Q: Which surface of the UPF0102 protein ENI06_12515, from Spirochaetales, does this antibody Fv cover, and on what evidence?
Target sequence: MNRKGREGEAAAVKYLERNGYKVVERNFHCRRGEVDIIVRKNEELVFVEVKNWDALTIDSIEHSLNSLKKQRIIGTANYFIHCHPELKESRIRFDLIFIHGELSEIDHIENAFNGVN
Starting design, HC then LC: VH: EVQLLESGGGLVQPGGSLRLSCAASGFALEDQRMSWVRQAPGKGLEWVSAISPDGRKTYYADSVKGRFTISRDNSKNTLYLQMNSLRAEDTAVYYCAKLYFLLGAFPFWGQGTLVTVSS VL: DIQMTQSPSSLSASVGDRVTITCRASQSISKYLNWYQQKPGKAPKLLIYAASYLQSGVPSRFSGSGSGTDFTLTISSLQPEDFATYYCQQGGSRRLTFGQGTKVEIK

A: It covers a mixed patch, with residues numbered sequentially along each chain. Target Leu56, Ile58, Ile61 and Phe98 form a greasy centre. Around it lie basic Arg18 and acidic Glu62 and Glu105, with the strand stretch Asp107 to Ile109 alongside. In the starting model, HC CDR3 covers the centre and strand, HC CDR1 reaches Arg18, Asn19 and Glu105, and the LC sits over Ile58, Glu62, Leu65 and Asn111. The structures are modelled, and the effects on binding are predicted by scoring those modelled interfaces. Nothing here is measured, so whether any design really binds is unknown. Each variant is compared with the template, meaning the best design so far, which at first is the starting design.

Q: Take HC Leu103Arg with LC Tyr32Arg. Leu103, in CDR3, rests on target Ile61; Tyr32, in CDR1, lies against Ile58 and its side chain hydrogen-bonds to that residue's backbone. Is the binder predicted to bind better or worse after these replacements?

A: Worse, apparently: the predicted loss is large, and the template stays. The model offers no interface reliable enough to read, so new contacts can't be described. A likely reason is that two positive charges suit this greasy area poorly, though the pair can't be separated.

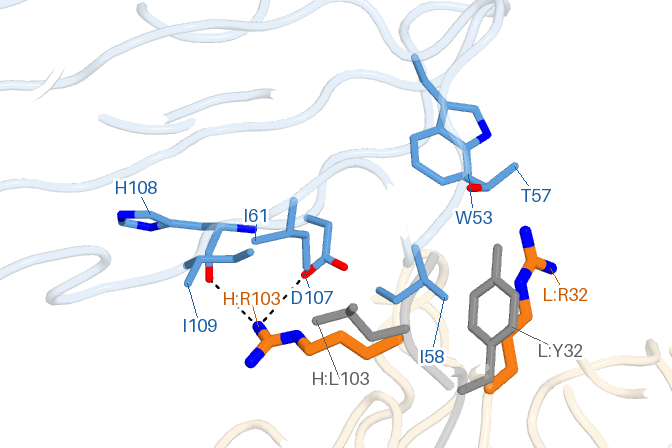
HC Leu103Arg and LC Tyr32Arg near target Trp53, Thr57, Ile58, Ile61, Asp107, His108 and Ile109, with old side chains gray, new ones orange and target residues blue. Only one of the repeated predictions is pictured each time, with dashes for its possible hydrogen bonds; only those that persist from model to model count as bonds in the text.

Q: What's the predicted binding verdict on HC Ala28Pro with HC Tyr100Gly? Ala28, in CDR1, gives a backbone hydrogen bond to Asn19. Tyr100, in CDR3, lies on Asp107 and Ile109, and its side chain hydrogen-bonds to the backbone of His108.

A: Unfavorable: much weaker binding is predicted, and the template is unchanged. Again the modelled interface is too uncertain to interpret. Glycine has no side chain to replace the tyrosine's contacts, which may explain much of the loss, but proline's share is unknown.

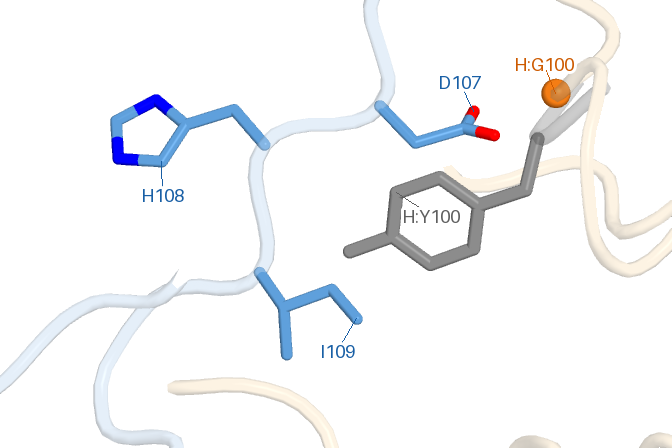
HC Tyr100Gly beside target Asp107, His108 and Ile109.

Q: Next, HC Phe27Trp with LC Tyr53Lys. Phe27, in CDR1, only grazes Asn19; Tyr53, in CDR2, lies against Leu65. Is this variant predicted to be a stronger binder than the template?

A: No, equivalent, so the template is kept. Trp27 still only grazes Asn19. Lys53 gives up the contact with Leu65 and sits near the target's Lys70, a like charge. That looks unhelpful on paper, yet the prediction barely registers it, perhaps because position 53 contributes little here.

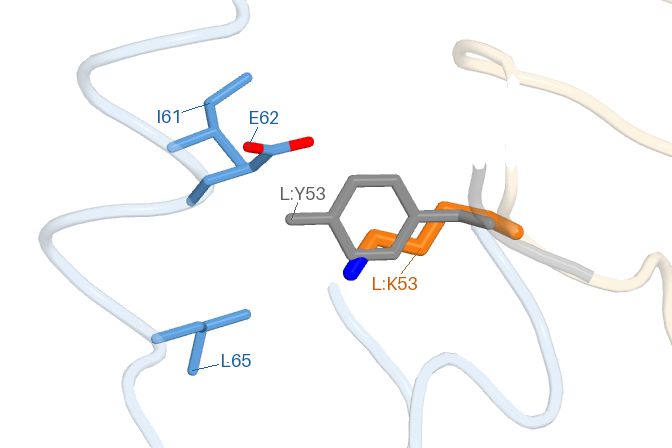
LC Tyr53Lys beside target Ile61, Glu62 and Leu65.

Q: Does the variant with HC Phe27Ile and HC Glu30Thr show enhanced predicted affinity over the template? Phe27 is the residue grazing Asn19, and Glu30, also in CDR1, forms a salt bridge with Arg18.

A: No, comparable, and neither replacement is carried forward. Ile27 keeps the slight touch on Asn19, while Thr30 has only marginal contact with Arg18. HC Leu102 also loses Ile61. Since the salt bridge goes without a predicted penalty, it probably adds little; Asp31 next door still pairs with Arg18 in the template.

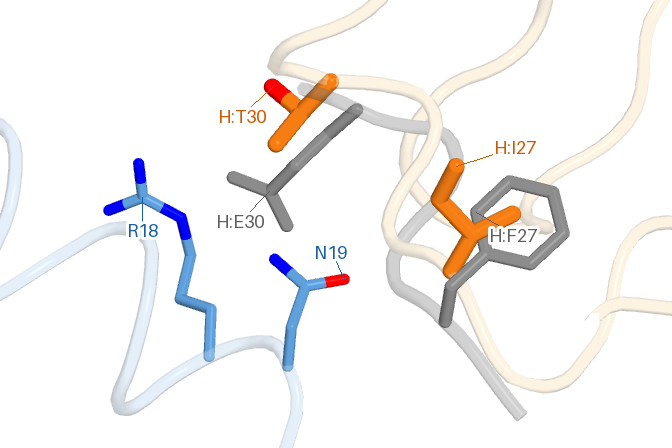
HC Phe27Ile and HC Glu30Thr beside target Arg18 and Asn19.

Q: Identify the predicted impact on binding strength of HC Arg33Asn with LC Ser30Leu. Arg33, in HC CDR1, forms a salt bridge with Glu105; Ser30, in LC CDR1, makes only slight contact with Ile58.

A: Binding strength decreases in the prediction, and the template stands. Asn33 hydrogen-bonds to Glu105 but carries no charge to pair with it, the likeliest reason for the loss. HC Lys57 picks up a salt bridge to Glu105, apparently without making up the difference. Leu30 finds no lasting contact, and HC Phe101 and Leu102 lose their hold on Glu105 and Ile61 respectively.

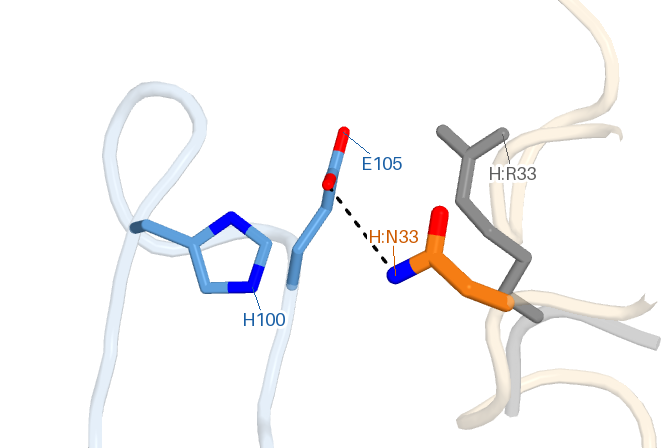
HC Arg33Asn beside target His100 and Glu105.

Q: Are HC Pro53Arg and LC Tyr53Thr likely to hurt the interaction with the target? Pro53, in HC CDR2, rests on Glu105, and LC Tyr53 on Leu65.

A: No, the interaction is predicted to stay about the same, and the template with it. Arg53 hydrogen-bonds to the backbone of Ser104 but lies near Arg18, a like charge, so gain and cost may cancel. Thr53 just reaches Ile61. Elsewhere, HC Leu102 trades Ile61 for Ile99, Glu105 and Asp107, while HC Phe101 loses His100 and LC Ser56 its hydrogen bond to Asn111.

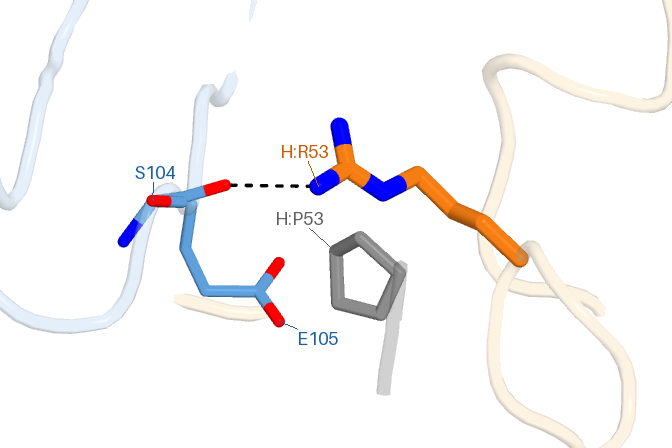
HC Pro53Arg beside target Ser104 and Glu105.

Q: Is the binder predicted to bind better or worse after HC Arg33Tyr and LC Tyr49Ile? Arg33 holds the salt bridge with Glu105, and Tyr49, a framework residue, lightly touches Ile109.

A: Worse, and by a wide margin, according to the prediction; the template remains. No dependable interface emerges, so the contacts can't explain the result directly. Tyrosine can't supply arginine's positive charge opposite Glu105, which is a plausible part of the cause.

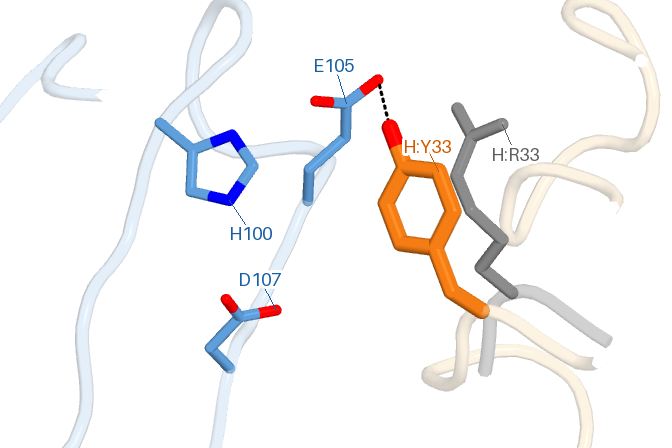
HC Arg33Tyr beside target His100, Glu105 and Asp107.

Q: What's the predicted verdict on HC Phe101Trp with HC Leu103Ile, both in CDR3? Phe101 lies against His100 and Glu105 and gives a backbone hydrogen bond to Asp107; Leu103 rests on Ile61.

A: Unfavorable: far weaker binding is predicted, and the template holds. Both replacements are hydrophobic like the originals, so loss of greasy character is no explanation. With no trustworthy modelled interface, the cause stays open, as does which replacement matters more.

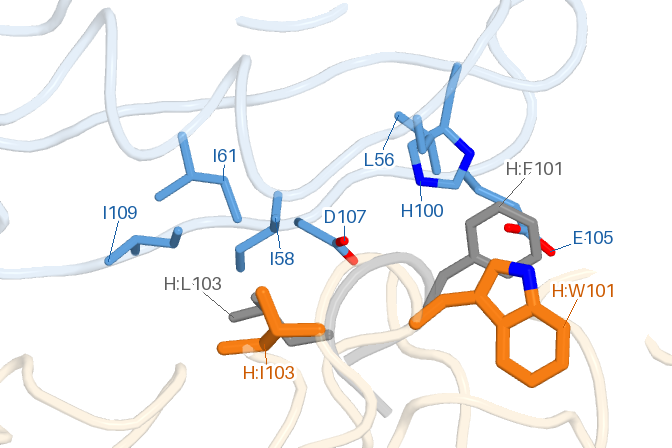
HC Phe101Trp and HC Leu103Ile beside target Leu56, Ile58, Ile61, His100, Glu105, Asp107 and Ile109.

Q: Is the variant with HC Glu30Met and HC Tyr100Phe predicted to be a stronger binder than the template? Glu30 has its salt bridge with Arg18; Tyr100 covers Asp107 and Ile109, with its side-chain hydrogen bond to the backbone of His108.

A: Yes, stronger by prediction, and both replacements enter the template. Met30 lies along Arg18 in place of the salt bridge. Phe100 covers Asp107, His108 and Ile109 without the tyrosine's hydrogen bond, and LC Tyr53 gains Ile61. The aromatic ring at 100 seems to matter more than its hydroxyl, though the predicted gain belongs to the pair.

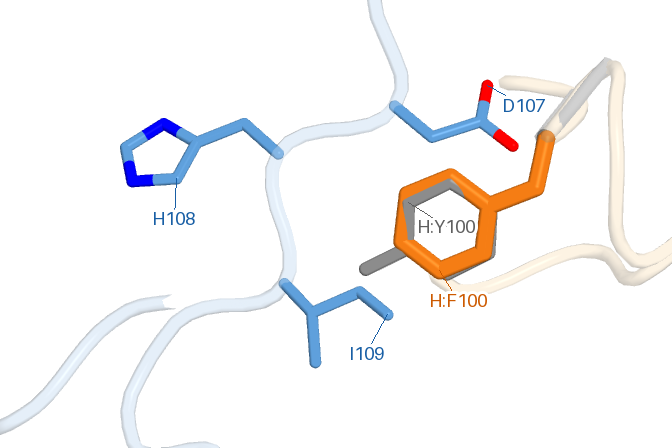
HC Tyr100Phe beside target Asp107, His108 and Ile109.

Q: On that new template, does the variant with HC Ala28Val and HC Phe101Asn show enhanced predicted affinity? Ala28 gives its backbone hydrogen bond to Asn19; Phe101 touches His100 and Glu105 and hydrogen-bonds through its backbone to Asp107.

A: No, comparable, so the template is not updated. Val28 keeps the backbone bond and adds contact with Arg18 and Asn19. Asn101 keeps His100 and the backbone bond but leaves Glu105, which Arg33 now also touches. HC Asp31 swaps its hydrogen bond to Asn19 for contact and a backbone-to-backbone bond with Ile106. HC Leu102 loses Thr57, and LC Tyr53 loses Ile61. These gains and losses may simply balance.

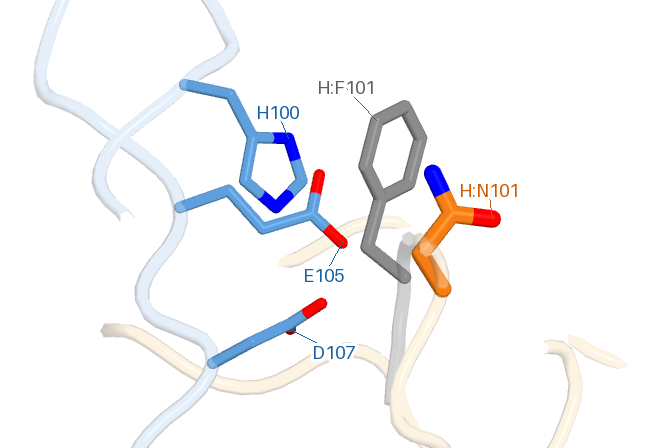
HC Phe101Asn beside target His100, Glu105 and Asp107.

Q: Identify the predicted impact on binding strength of HC Phe101Arg with HC Leu102Phe. Phe101 has the contacts just described for the template. Leu102 lies on Leu56, Thr57, Phe98 and His100, with a backbone hydrogen bond to Asp107.

A: Binding strength increases in the prediction, and both replacements join the template. Arg101 forms a salt bridge with Glu105, hydrogen-bonds to His100 and keeps its backbone bond to Asp107. Phe102 keeps its own, and covers Trp53, Thr57, Ile58 and Phe98. HC Leu103 gains a backbone bond to Asp107 but leaves Ile61, and LC Tyr32 loses its bond to the backbone of Ile58. An added charge pair and a larger greasy surface plausibly account for the gain, in shares that can't be told apart.

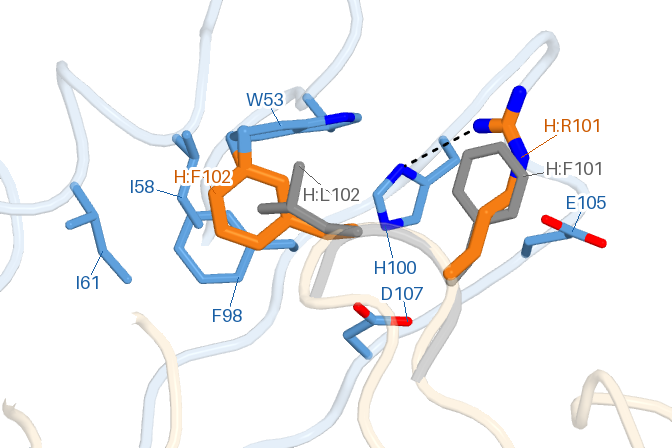
HC Phe101Arg and HC Leu102Phe beside target Trp53, Ile58, Ile61, Phe98, His100, Glu105 and Asp107.

Q: Are HC Ala28Tyr and HC Phe102Val likely to hurt the interaction? Ala28 supplies the backbone bond to Asn19, and Phe102 covers Trp53, Thr57, Ile58 and Phe98 while its backbone bonds to Asp107.

A: Yes, the prediction is that they hurt it, and the template is retained. Tyr28 lies on Arg18 but loses the bond to Asn19. Val102 keeps its backbone bond and shifts to Leu56, Ile61 and His100. HC Leu103 regains Ile61 but loses Ile109 and its backbone bond, while Asp31 gains Ile106 and LC Tyr53 loses Ile61. Valine's smaller side chain probably covers the greasy centre less well.

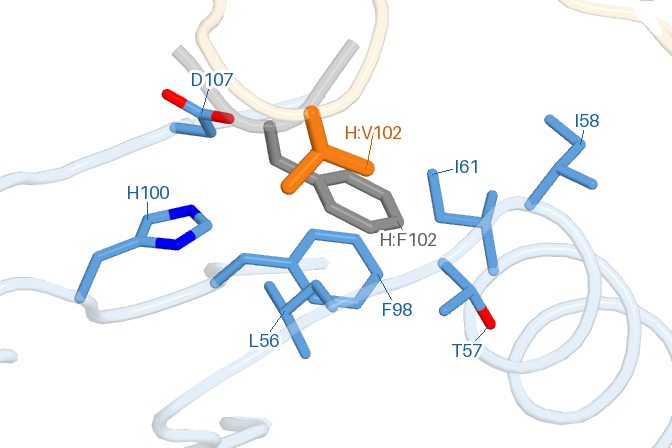
HC Phe102Val beside target Leu56, Thr57, Ile58, Ile61, Phe98, His100 and Asp107.

Q: Is the binder predicted to bind better or worse after HC Arg33Glu and LC Tyr53Phe? Arg33 pairs with Glu105; Tyr53 rests on Ile61, Leu65 and Val116.

A: Worse, with a large predicted drop, and the template is left alone. Glu33 puts a negative charge beside the negative Glu105, and that repulsion is the likeliest cause. Phe53 keeps Leu65 and Val116 and exchanges Ile61 for Glu62. LC Lys31 also touches Glu62, and LC Tyr32 recovers its bond to the backbone of Ile58, but HC Phe102 loses Ile58.

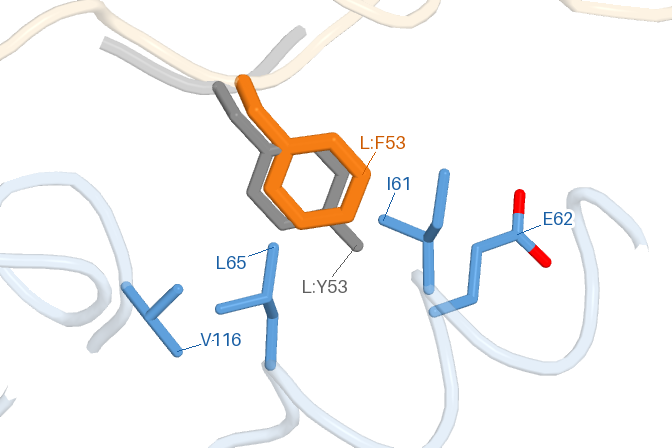
LC Tyr53Phe beside target Ile61, Glu62, Leu65 and Val116.

Q: What's the predicted verdict on HC Phe100Leu with HC Leu103Trp? Phe100 covers Asp107, His108 and Ile109; Leu103 touches Ile109 and gives a backbone bond to Asp107.

A: Unfavorable: far weaker binding is predicted, and the template persists. Leu100 keeps Asp107 and Ile109 but loses His108. Trp103 reaches Phe98 and Ile109 without the backbone bond, HC Phe102 loses Phe98, and LC Tyr53 exchanges Ile61 for Glu62. Losing the aromatic ring at 100 may contribute, but the pair leaves the shares unresolved.

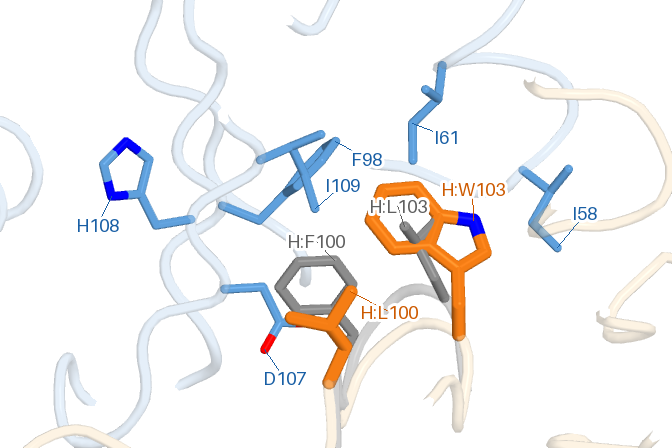
HC Phe100Leu and HC Leu103Trp beside target Ile58, Ile61, Phe98, Asp107, His108 and Ile109.

Q: Is the variant with HC Asp31Ile and LC Tyr32Trp predicted to be a stronger binder than the template? Asp31, in CDR1, touches Tyr15 and forms a salt bridge with Arg18; Tyr32 lies on Ile58.

A: No, much weaker by prediction, and the template carries on as before. The modelled interface is too unsure to show new contacts. Isoleucine has no charge to pair with Arg18, a plausible reason, though the tryptophan's effect can't be excluded.

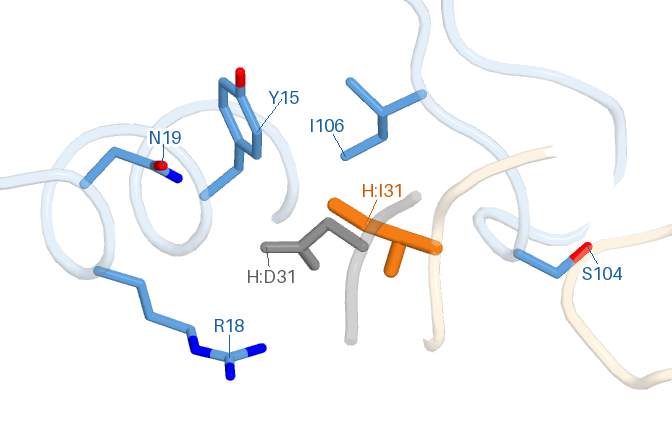
HC Asp31Ile beside target Tyr15, Arg18, Asn19, Ser104 and Ile106.

Q: Does the variant with HC Asp31Tyr and HC Arg33Lys show enhanced predicted affinity over the template? Asp31 has the contacts just given, and Arg33 its salt bridge with Glu105.

A: No, diminished, so the template doesn't change. Tyr31 touches Tyr15, Arg18 and Ile106 and forms a backbone-to-backbone bond with Ile106, whose backbone also receives a bond from HC Gln32's side chain. Lys33 hardly reaches Glu105. HC Leu103 loses Ile109 and its backbone bond, and LC Tyr53 loses Ile61. Losing both charge pairs is the probable reason.

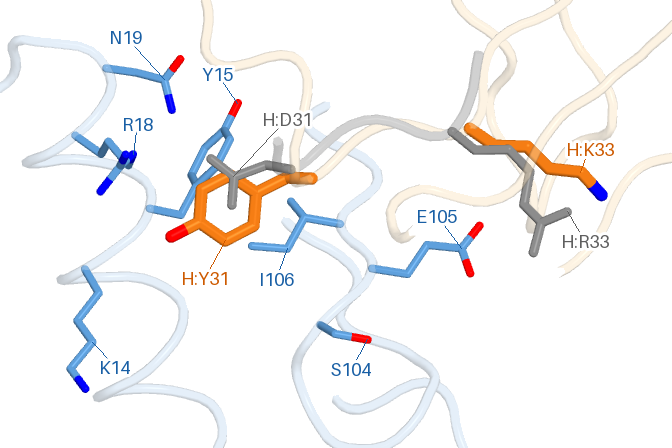
HC Asp31Tyr and HC Arg33Lys beside target Lys14, Tyr15, Arg18, Asn19, Ser104, Glu105 and Ile106.

Q: Which design is the overall best?

A: The template with HC Glu30Met, Tyr100Phe, Phe101Arg and Leu102Phe, predicted to bind far more strongly than the starting design.
Final design, HC then LC: VH: EVQLLESGGGLVQPGGSLRLSCAASGFALMDQRMSWVRQAPGKGLEWVSAISPDGRKTYYADSVKGRFTISRDNSKNTLYLQMNSLRAEDTAVYYCAKLFRFLGAFPFWGQGTLVTVSS VL: DIQMTQSPSSLSASVGDRVTITCRASQSISKYLNWYQQKPGKAPKLLIYAASYLQSGVPSRFSGSGSGTDFTLTISSLQPEDFATYYCQQGGSRRLTFGQGTKVEIK

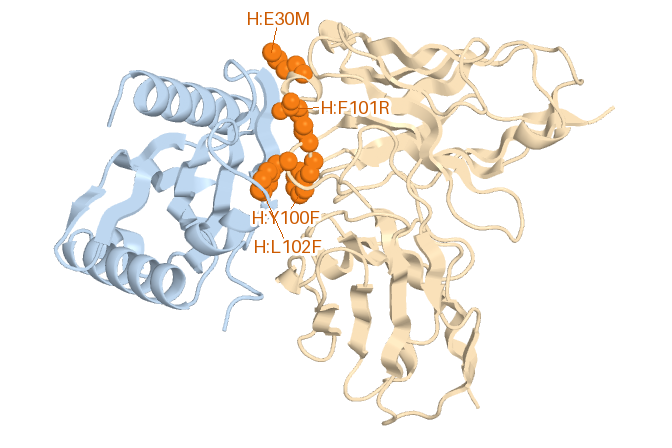
The whole final complex, target pale blue and binder pale orange, with the side chains that differ from the start as orange spheres.

Q: What does this target want from a binder?

A: The predictions favor matching charge at the rim and greasy, partly aromatic cover at the centre. At HC 33 they favor arginine opposite Glu105: every variant replacing it, with Asn, Tyr, Glu or Lys, is predicted to be weaker, and an acid there is best avoided. At HC 31 they favor aspartate, facing Arg18, over Ile or Tyr. At HC 100 an aromatic ring looks important, since Tyr and Phe serve while variants with Gly or Leu fall far behind in the predictions.

HC 102 favors Phe over Leu or Val against the greasy centre, and HC 101 favors Arg near Glu105, though those predicted gains arrived together. HC 103 is best left as leucine, as variants with Arg, Ile or Trp are all predicted to drop sharply. LC Tyr32 also looks worth keeping, with less certainty. All these variants carried a second replacement, so the lessons are inferences.

Some places seem forgiving: HC 27, HC 53 and LC 53 accept changes with little predicted effect, although Phe at LC 53 was tried only beside the unfavorable HC Arg33Glu. HC 30 does not need its acid. At HC 28, small Ala or Val looks safer than Pro or Tyr.